# An antibody Fv against a Rieske domain

An arginine on a short helix marks this site on a Rieske domain-containing protein from Streptomycetaceae. It offers a positive charge on a surface otherwise rich in small and nonpolar residues. All structures and binding effects described here are inferred by computation, not observed in experiments.

Target sequence: MSPFRRERPPVCLGPLASLPEDVPTRVGTSPPVAILRHGDTVHVFEDRCPHAGAILSRGTLTNEHLTCPAHKATFEIATGRSLGPIPCRPLRTYKSWTENNLVYHSPSPRPTRKSNASPCPNQP

Starting Fv: VH: QVQLVQSGAEVKKPGASVKVSCKAFGYTNIFQALHWVRQAPGQGLEWVGWITPFLAETNYAQKFQGRVTMTRDTSISTAYMELSRLRSDDTAVYYCARETPSQGLRDIWGQGTMVTVSS VL: DIQMTQSPSSVSASVGDRVTIACRASESISISLNWYQQRPGKAPQLLIYAADNLQSGVPSRFSGSGSGTDFTLTINSLQPEDFATYYCQQELSDLWTFGGGTKLEIK

Co-folded model of the target and the binder:
């Protein structure tokens, strides 16, 4: 069954200046998301690793590639692209922007393109 | 230094309410949830709920639905937990704690607030 | 909804011993399991996150393992400062559930 999706209105997440540079920051929304600030650019993405559900913002960030703390699945944060080594669906990302030093996002996830990789296996 | 400093001990009668405060000092991430956890004397830890300081979103443990209200005043960097219709088994130390941090950062807990409910 | 069961509830051990503490979730929580140490009269402190990742500053004699429903905290070569109470905690859905705790006492 394919659920239809209704576009939600933009949500203000808070002041840009309050976000630490290059430190993924978990936000308690529904669903939970994380924000990554790099200069004046922000990225908003799901904060559950597609592989096994670990909290992704607890992982290691290198050059805007975020590695899950569990099984080391790595994602390019700007696009959600899975970089391996474990094959995973892309990380869900959200349209986000800054306006008057405030961070906004659309809580409806960006449509994902079909990946060349196999779906992530879920783990117990 | 980031610190969470809580209000002082409270003694209450059954049926009353209590409001515990948790003030943040130093740099604080206003996006991350602030959790409340209680511990009855000699007992384990029990999660009460969380509030996000900027968005004021809340989520309460089912046991406390209808009795707990979490609020905040961002102008003074303070969060509050109010528990109503108190019973003797609400006697506990109540902690505030920041959401589990990113790798490399330490978790931050308040010092705890003893709430005693007795006749 | 998710219940966390710790065993044993208490353990007596000597400095230098190896101690293993178990935690079981009532349903799969994948690897969304943390371990906390609480010294008497103090707030808890995070030791291990995501089942097996040591928090910064935690000695390497602590280790975690497990996934799904069964998790283990191991302390190799106990030190005097390790005598405390240990709690597991799940955070799969941003709801925290703690285990009942394991009190580690000096023999």
């Amino acid at each position: 069954m394919s659920p239809f999706r209704r576009e939600r209105p933009p949500v203000c997440l808070g002041p840009l200046a309050s976000l630490p540079e290059d430190v993924p920051t978990r936000v308690g929304t529904s669903p939970p998301v994380a924000i990554l600030r790099h200069g004046d650019t922000v990225h908003v993405f799901e904060d559950r690793c597609p592989h096994a559900g670990a909290i992704l913002s607890r992982g290691t960030l290198t050059n805007e590639h975020l590695t899950c703390p569990a099984h080391k699945a790595t994602f390019e944060i700007a696009t959600g692209r899975s970089l391996g080594p474990i094959p995973c669906r892309p990380l869900r990302t959200y349209k986000s922007w800054t306006e008057n030093n405030l961070v906004y996002h659309s809580p409806s996830p960006r449509p994902t393109r079909k990946s060349n990789a196999s779906p992530c296996p879920n783990q117990p | 230094q980031v610190q969470l400093v809580q209000s002082g001990a409270e003694v209450k009668k059954p049926g009353a309410s209590v409001k515990v405060s948790c003030k943040a000092f130093g740099y604080t991430n206003i996006f991350q949830a602030l959790h409340w956890v209680r511990q009855a004397p000699g007992q384990g830890l029990e999660w009460v709920g969380w509030i996000t300081p900027f968005l004021a979103e809340t989520n309460y443990a089912q046991k406390f639905q209808g009795r707990v209200t979490m609020t905040r005043d961002t102008s003074i960097s303070t969060a509050y937990m109010e528990l109503s219709r108190l019973r003797s088994d609400d006697t506990a130390v109540y902690y505030c704690a920041r959401e589990t941090p990113s790798q490399g950062l330490r978790d931050i807990w308040g010092q705890g607030t003893m709430v005693t409910v007795s006749s | 909804d998710i219940q966390m069961t710790q065993s044993p509830s208490s353990v007596s051990a000597s400095v230098g011993d190896r101690v293993t503490i178990a935690c079981r979730a009532s349903e799969s929580i994948s690897i969304s399991l943390n371990w906390y140490q609480q010294r008497p009269g103090k707030a808890p402190q995070l030791l291990i996150y995501a089942a097996d990742n040591l928090q910064s500053g935690v000695p390497s004699r602590f280790s975690g393992s497990g996934s799904g429903t069964d998790f283990t905290l191991t302390i190799n070569s106990l030190q005097p400062e390790d005598f405390a109470t240990y709690y597991c905690q799940q955070e799969l859905s941003d709801l925290w559930t703690f285990g009942g705790g394991t009190k580690l006492e000096i023999k």

Binder residues carry H: for the heavy chain or L: for the light chain, and are numbered sequentially along each. Target residues, such as that arginine, Arg58, have no prefix. Each candidate is made from the best design so far and compared with it.

## The rim around Thr25

The first candidate is H:Q32D + L:N53F. In CDR-H1, H:Gln32 grazes Thr25 and Arg26, while L:Asn53 in CDR-L2 brushes Pro69. Once the pair is introduced, the predicted interaction weakens. No reliable pose emerges, so the contacts cannot explain the loss.

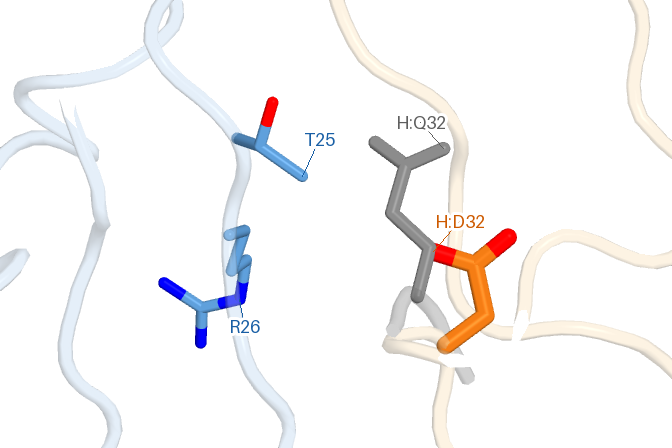
H:Q32D beside Thr25 and Arg26, with the old side chain gray, the new one orange and target residues blue. Here and below, any dashes link polar atoms that lie close in one sampled model; the text goes by what most predictions agree on, which may be fewer bonds.

H:N29H alters a CDR-H1 asparagine that just reaches Pro20 and Thr25. The computed verdict for binding is little change. Histidine makes no lasting target contact, suggesting that these light touches contribute little. The starting design stays.

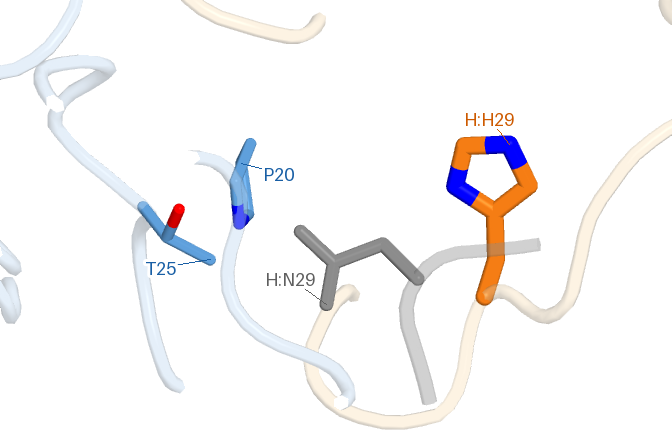
H:N29H with Pro20 and Thr25.

## The salt bridges of CDR-L3

H:L55W + L:E91K enlarges a CDR-H2 leucine resting on Leu13 and reverses the charge of a glutamate that lies against Ile55 and pairs with Arg58. In this variant, the binder's modelled hold is much weaker. Its placement is uncertain. Repulsion between lysine and Arg58 is plausible, though the bulky tryptophan may also contribute.

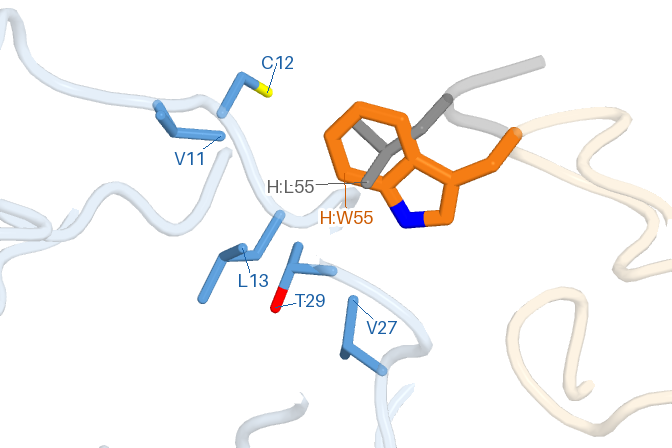
H:L55W near Cys12, Leu13 and Val27.

In L:A50K + L:D94A, the CDR-L2 alanine has no steady partner, whereas the aspartate forms a salt bridge with Arg26 and touches Pro32. With both edits, the complex is expected to be far less stable. There is no dependable pose. Alanine cannot keep the salt bridge, but that cost cannot be separated from the effect of the added lysine.

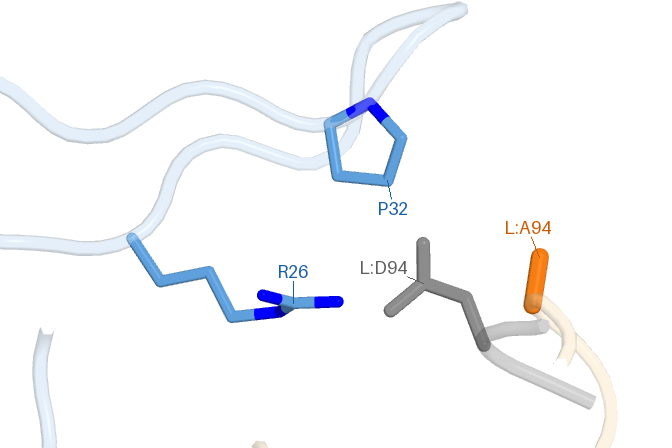
L:D94A laid onto the earlier design's pose, with Arg26 and Pro32.

## The hydrophobic patch at Leu13 and Val27

H:F31K replaces a CDR-H1 ring nestled among Leu13, Gly14, Pro15, Ser18, Leu19, Thr25, Val27 and Ile35. Predicted binding is impaired. The binder has no well-defined position, probably because a flexible, charged side chain is costly to bury in such nonpolar surroundings.

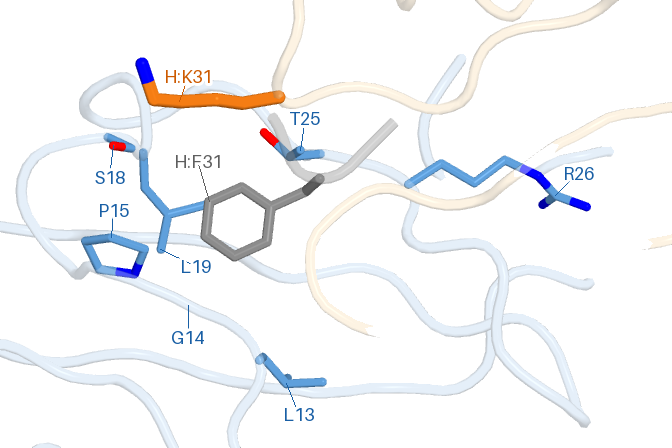
H:F31K laid onto the earlier design's pose, with Leu13, Pro15 and Leu19.

H:F31H + L:S30W changes the same ring along with a CDR-L1 serine that hydrogen-bonds to the Ala52 backbone. The direction of computed binding is downward, and the pose is unresolved. Histidine may be too small and polar for the patch, and tryptophan removes the serine hydroxyl. Either could be responsible.

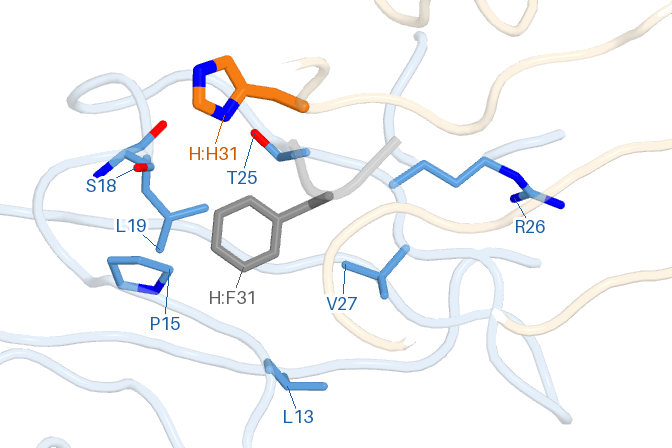
H:F31H laid onto the earlier design's pose, with Leu13, Leu19 and Val27.

## The edges of CDR-L1 and CDR-H1

L:S32L replaces a serine that skims Gly53 and Ala54 in a target loop. Once leucine is introduced, the modelled interaction weakens. No trustworthy contacts are available, but there may be little room for a larger group so near the target backbone.

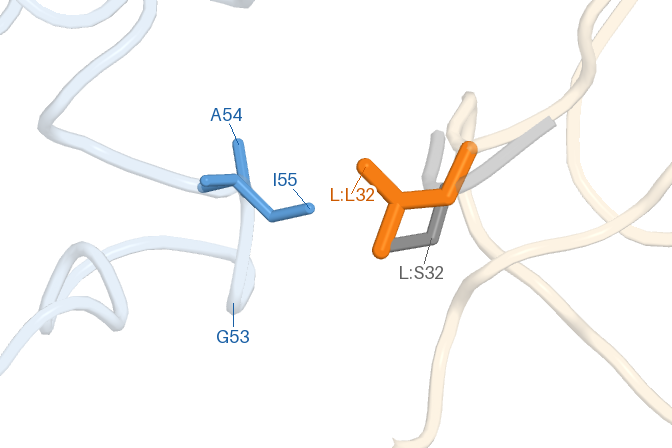
L:S32L beside Gly53, Ala54 and Ile55.

H:N29F returns to the asparagine bordering Pro20 and Thr25. The predicted verdict is severe impairment, with no settled pose. Since histidine is tolerated, the likely difficulty is phenylalanine's greater bulk or its lack of polar atoms.

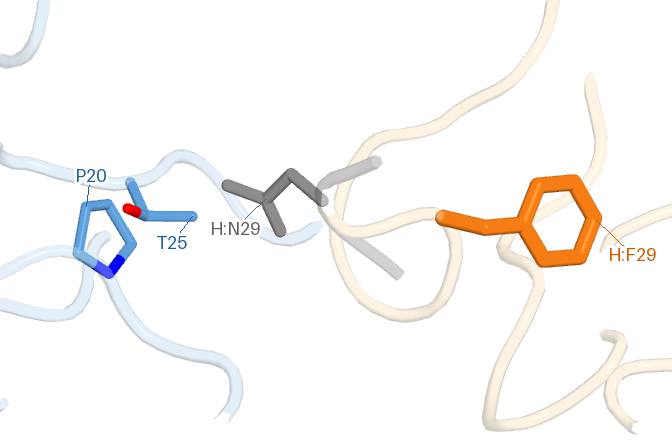
H:N29F laid onto the earlier design's pose, with Pro20 and Thr25.

H:Q32Y + L:S32Y puts tyrosines in place of the glutamine grazing Thr25 and Arg26 and the serine skimming Gly53 and Ala54. The binder's computed hold is far weaker. It cannot be placed reliably. Crowding at L:Ser32 would agree with the leucine result, although the heavy-chain edit may share the blame.

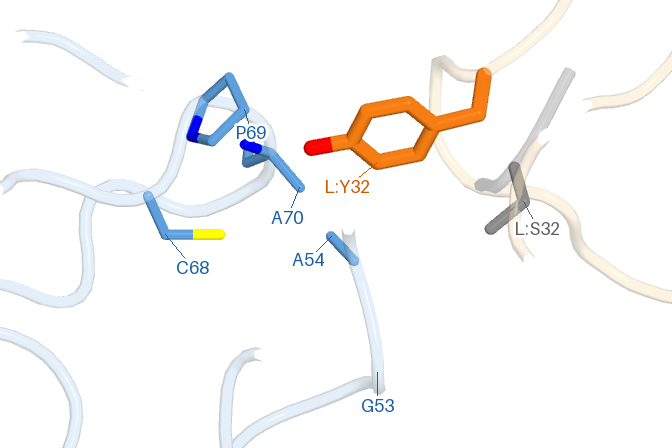
L:S32Y with Gly53, Ala54, Pro69 and Ala70.

## The heavy chain from Gly28 to the Ser18 helix

H:E57K reverses the charge of a CDR-H2 glutamate lying against Thr29. With this lysine, the complex is predicted to be more stable, and the candidate becomes the best design so far. H:Lys57 only brushes Gly28, while L:Ala50 gains contact with Pro69. Removing an acid that had no salt bridge may let the Fv settle better, but the local contacts do not explain the gain.

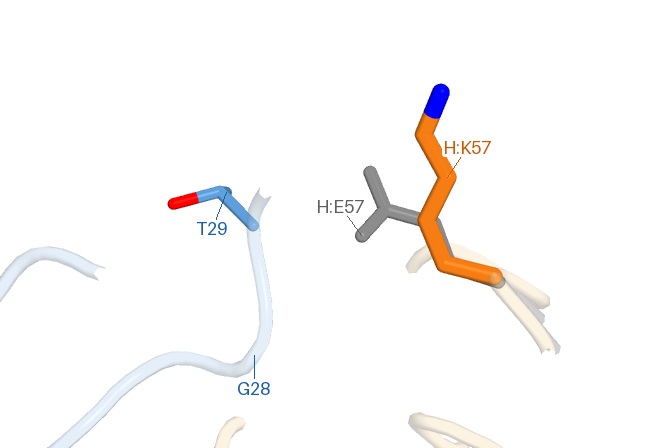
H:E57K beside Gly28 and Thr29.

H:I30L exchanges a CDR-H1 isoleucine, at this stage resting on Pro15, for its isomer. Modelled binding is greatly improved, and the edit is carried forward. H:Leu30 lies against both Pro15 and Ser18, and its backbone hydrogen-bonds to Ser18. Moving the side-chain branch away from the backbone probably lets the loop fit the helix more closely.

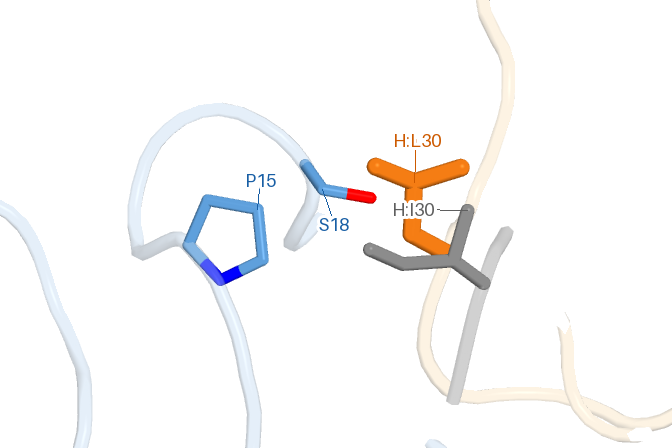
H:I30L with Pro15 and Ser18.

H:Y27M + H:L55F edits both CDR-H1 and CDR-H2. The tyrosine hydrogen-bonds to the backbone of Ser18 and Leu19 and leans on Ser18 and Pro20, while the leucine now only grazes Cys12, Leu13 and Val27. Predicted binding moves sharply downward. H:Met27 holds no steady contact, and H:Ser102 loses a hydrogen bond to the Ser57 backbone. H:Phe55 does settle against Cys12 and Leu13, and L:Ser30 bonds to the Ala52 backbone. Losing the tyrosine plausibly outweighs these gains, though neither edit is tested alone.

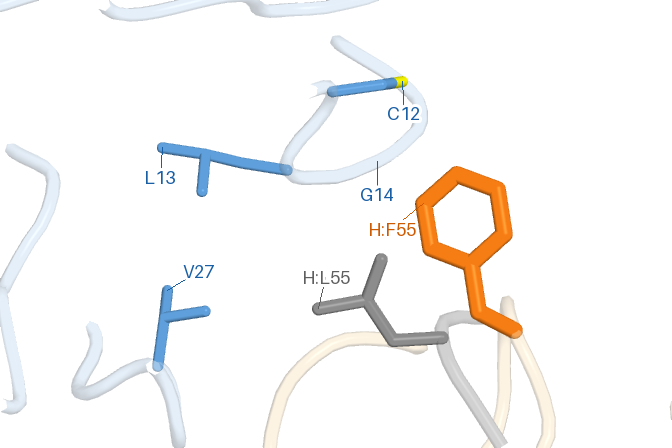
H:L55F with Cys12, Leu13, Gly14 and Val27.

H:T28Q changes a CDR-H1 threonine whose backbone hydrogen-bonds to Ser18. The binder's expected hold is about the same, and the edit is not kept. Glutamine merely brushes Ser18. In CDR-H3, H:Ser102 takes over from H:Thr100 against Arg58 but loses its bond to the Pro24 backbone, suggesting that these contacts can be traded at little cost.

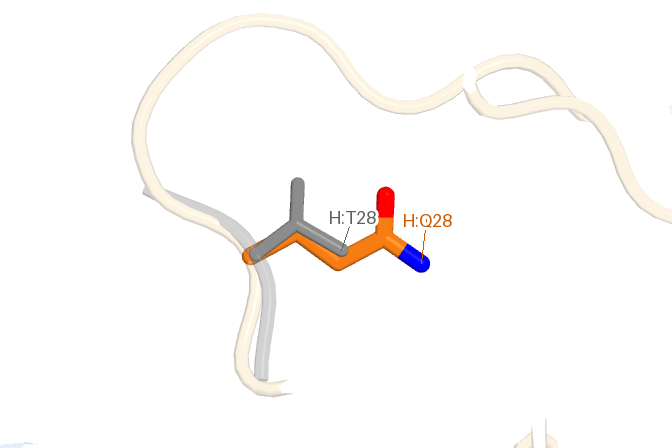
Close-up of H:T28Q, with no target residue near enough to be drawn.

## The surface around Gly53 and Arg58

L:I31V + L:L92F shortens a CDR-L1 isoleucine touching Ala54, Pro69 and Ala70, and enlarges a CDR-L3 leucine that scarcely reaches Gly53. With both edits, the computed complex is more stable, and both are retained. L:Val31 keeps only Ala70, and H:Ser102 loses its bond to Ser57. However, L:Phe92 covers Gly53, and its backbone hydrogen-bonds to Arg48. Glycine leaves the target backbone exposed to a flat ring, which may explain the gain, but the credit belongs to the pair.

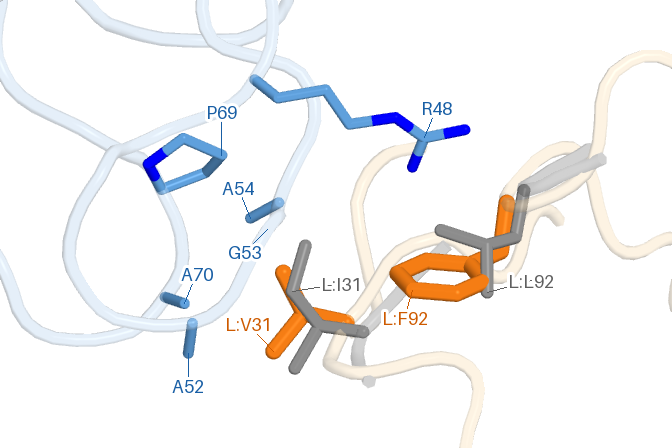
L:I31V + L:L92F with Arg48, Gly53, Ala54, Pro69 and Ala70.

L:E91F replaces the glutamate that touches Ile55 and pairs with Arg58. Predicted binding is badly impaired. The ring lies against Arg58, but the pose shifts: H:Trp50 and H:Thr52 gain contacts with Arg26 and Val27, respectively, while H:Tyr27 loses its bonds to Ser18 and Leu19. The salt bridge appears to help orient the whole Fv, consistent with the earlier candidate carrying lysine here.

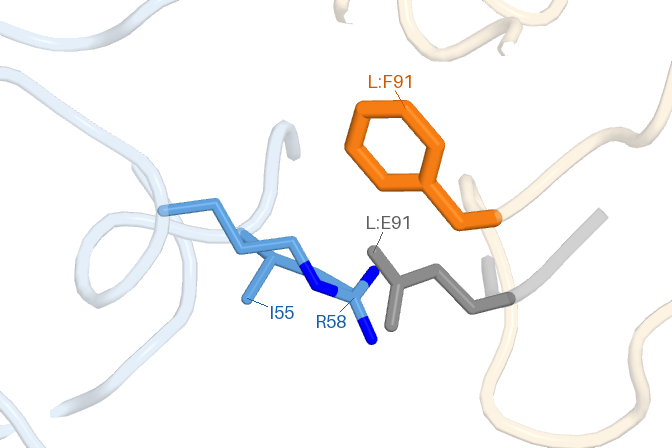
L:E91F beside Ile55 and Arg58.

H:S102W + L:Y49W enlarges a CDR-H3 serine in glancing contact with Val23, Pro24, Ser57 and Arg58, and a framework tyrosine that just reaches Arg58. Modelled binding falls steeply. H:Trp102 meets Val23, Pro24 and Leu61 and hydrogen-bonds to the Gly59 backbone, while L:Trp49 presses on Arg58. Yet H:Tyr27 loses its packing against Ser18 and Pro20 and its bond to Leu19. The combined bulk may lever CDR-H1 away from its seat.

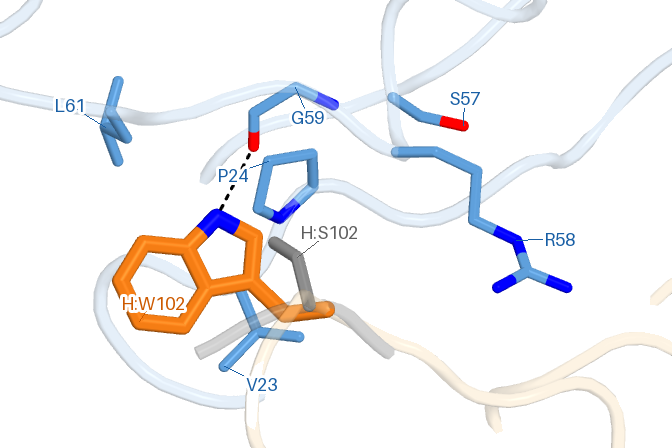
H:S102W with Val23, Pro24, Arg58, Gly59 and Leu61.

## The strand from Cys12 to Pro15

H:F54W enlarges a CDR-H2 ring lying along Cys12, Leu13, Gly14 and Pro15. Once tryptophan is introduced, the predicted interaction persists almost unaltered, so phenylalanine stays. H:Trp54 keeps Gly14 and Pro15 but exchanges Cys12 and Leu13 for Leu102, while H:Leu105 gains Val23. The gains and losses seem to balance.

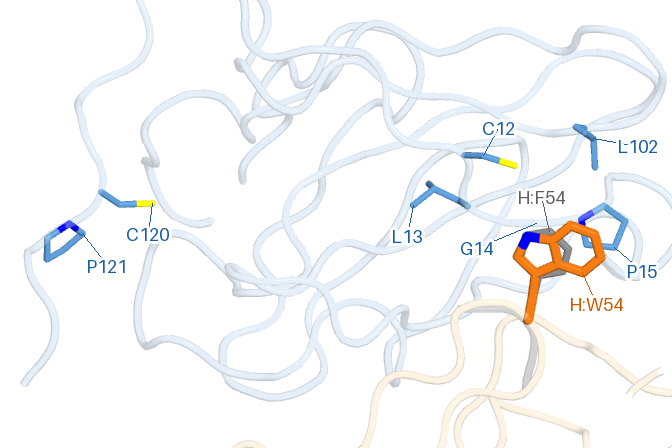
H:F54W with Cys12, Leu13, Gly14, Pro15 and Leu102.

## The interface as a whole

The best design overall carries H:I30L + H:E57K + L:I31V + L:L92F. It is predicted to bind far better than the start, and its interface is modelled with confidence.

Final Fv: VH: QVQLVQSGAEVKKPGASVKVSCKAFGYTNLFQALHWVRQAPGQGLEWVGWITPFLAKTNYAQKFQGRVTMTRDTSISTAYMELSRLRSDDTAVYYCARETPSQGLRDIWGQGTMVTVSS VL: DIQMTQSPSSVSASVGDRVTIACRASESISVSLNWYQQRPGKAPQLLIYAADNLQSGVPSRFSGSGSGTDFTLTINSLQPEDFATYYCQQEFSDLWTFGGGTKLEIK

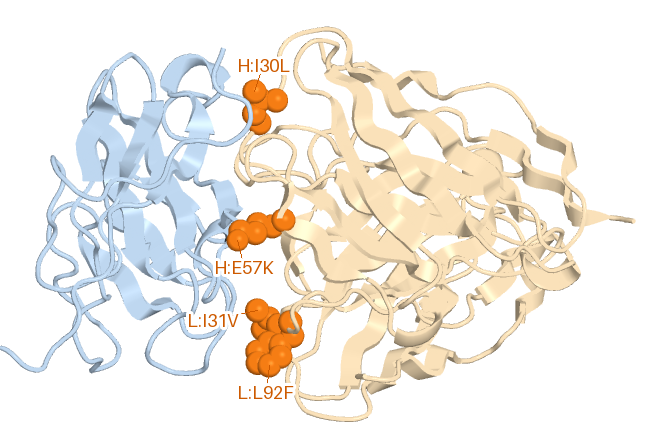
The final complex, with the target pale blue, the binder pale orange and side chains that differ from the start as orange spheres.

On the heavy chain, the predictions favor a nonpolar ring, H:Phe31, in the patch formed by Leu13, Leu19, Val27 and Ile35. Beside it, H:Leu30 fits against Pro15 and Ser18, and H:Tyr27 hydrogen-bonds to the backbone from Ala17 to Leu19. Either phenylalanine or tryptophan serves at H:54. H:29 suits a modest polar side chain, such as the asparagine that bonds to Thr25 in the final model, and H:57 does better with lysine than glutamate.

On the light chain, they favor an acid at L:91 facing Arg58, which also pairs with H:Glu99 in the final model. They also favor a small residue at L:32, and L:Phe92 over Gly53 in combination with L:Val31.

The predictions argue against a positive charge at H:31, phenylalanine at H:29, and loss of the acid at L:91. Paired edits suggest similar caution about removing H:Tyr27 or L:Asp94, or crowding Arg58 with large rings. Added local contact is not expected to pay when it loosens CDR-H1 from the Ser18 helix.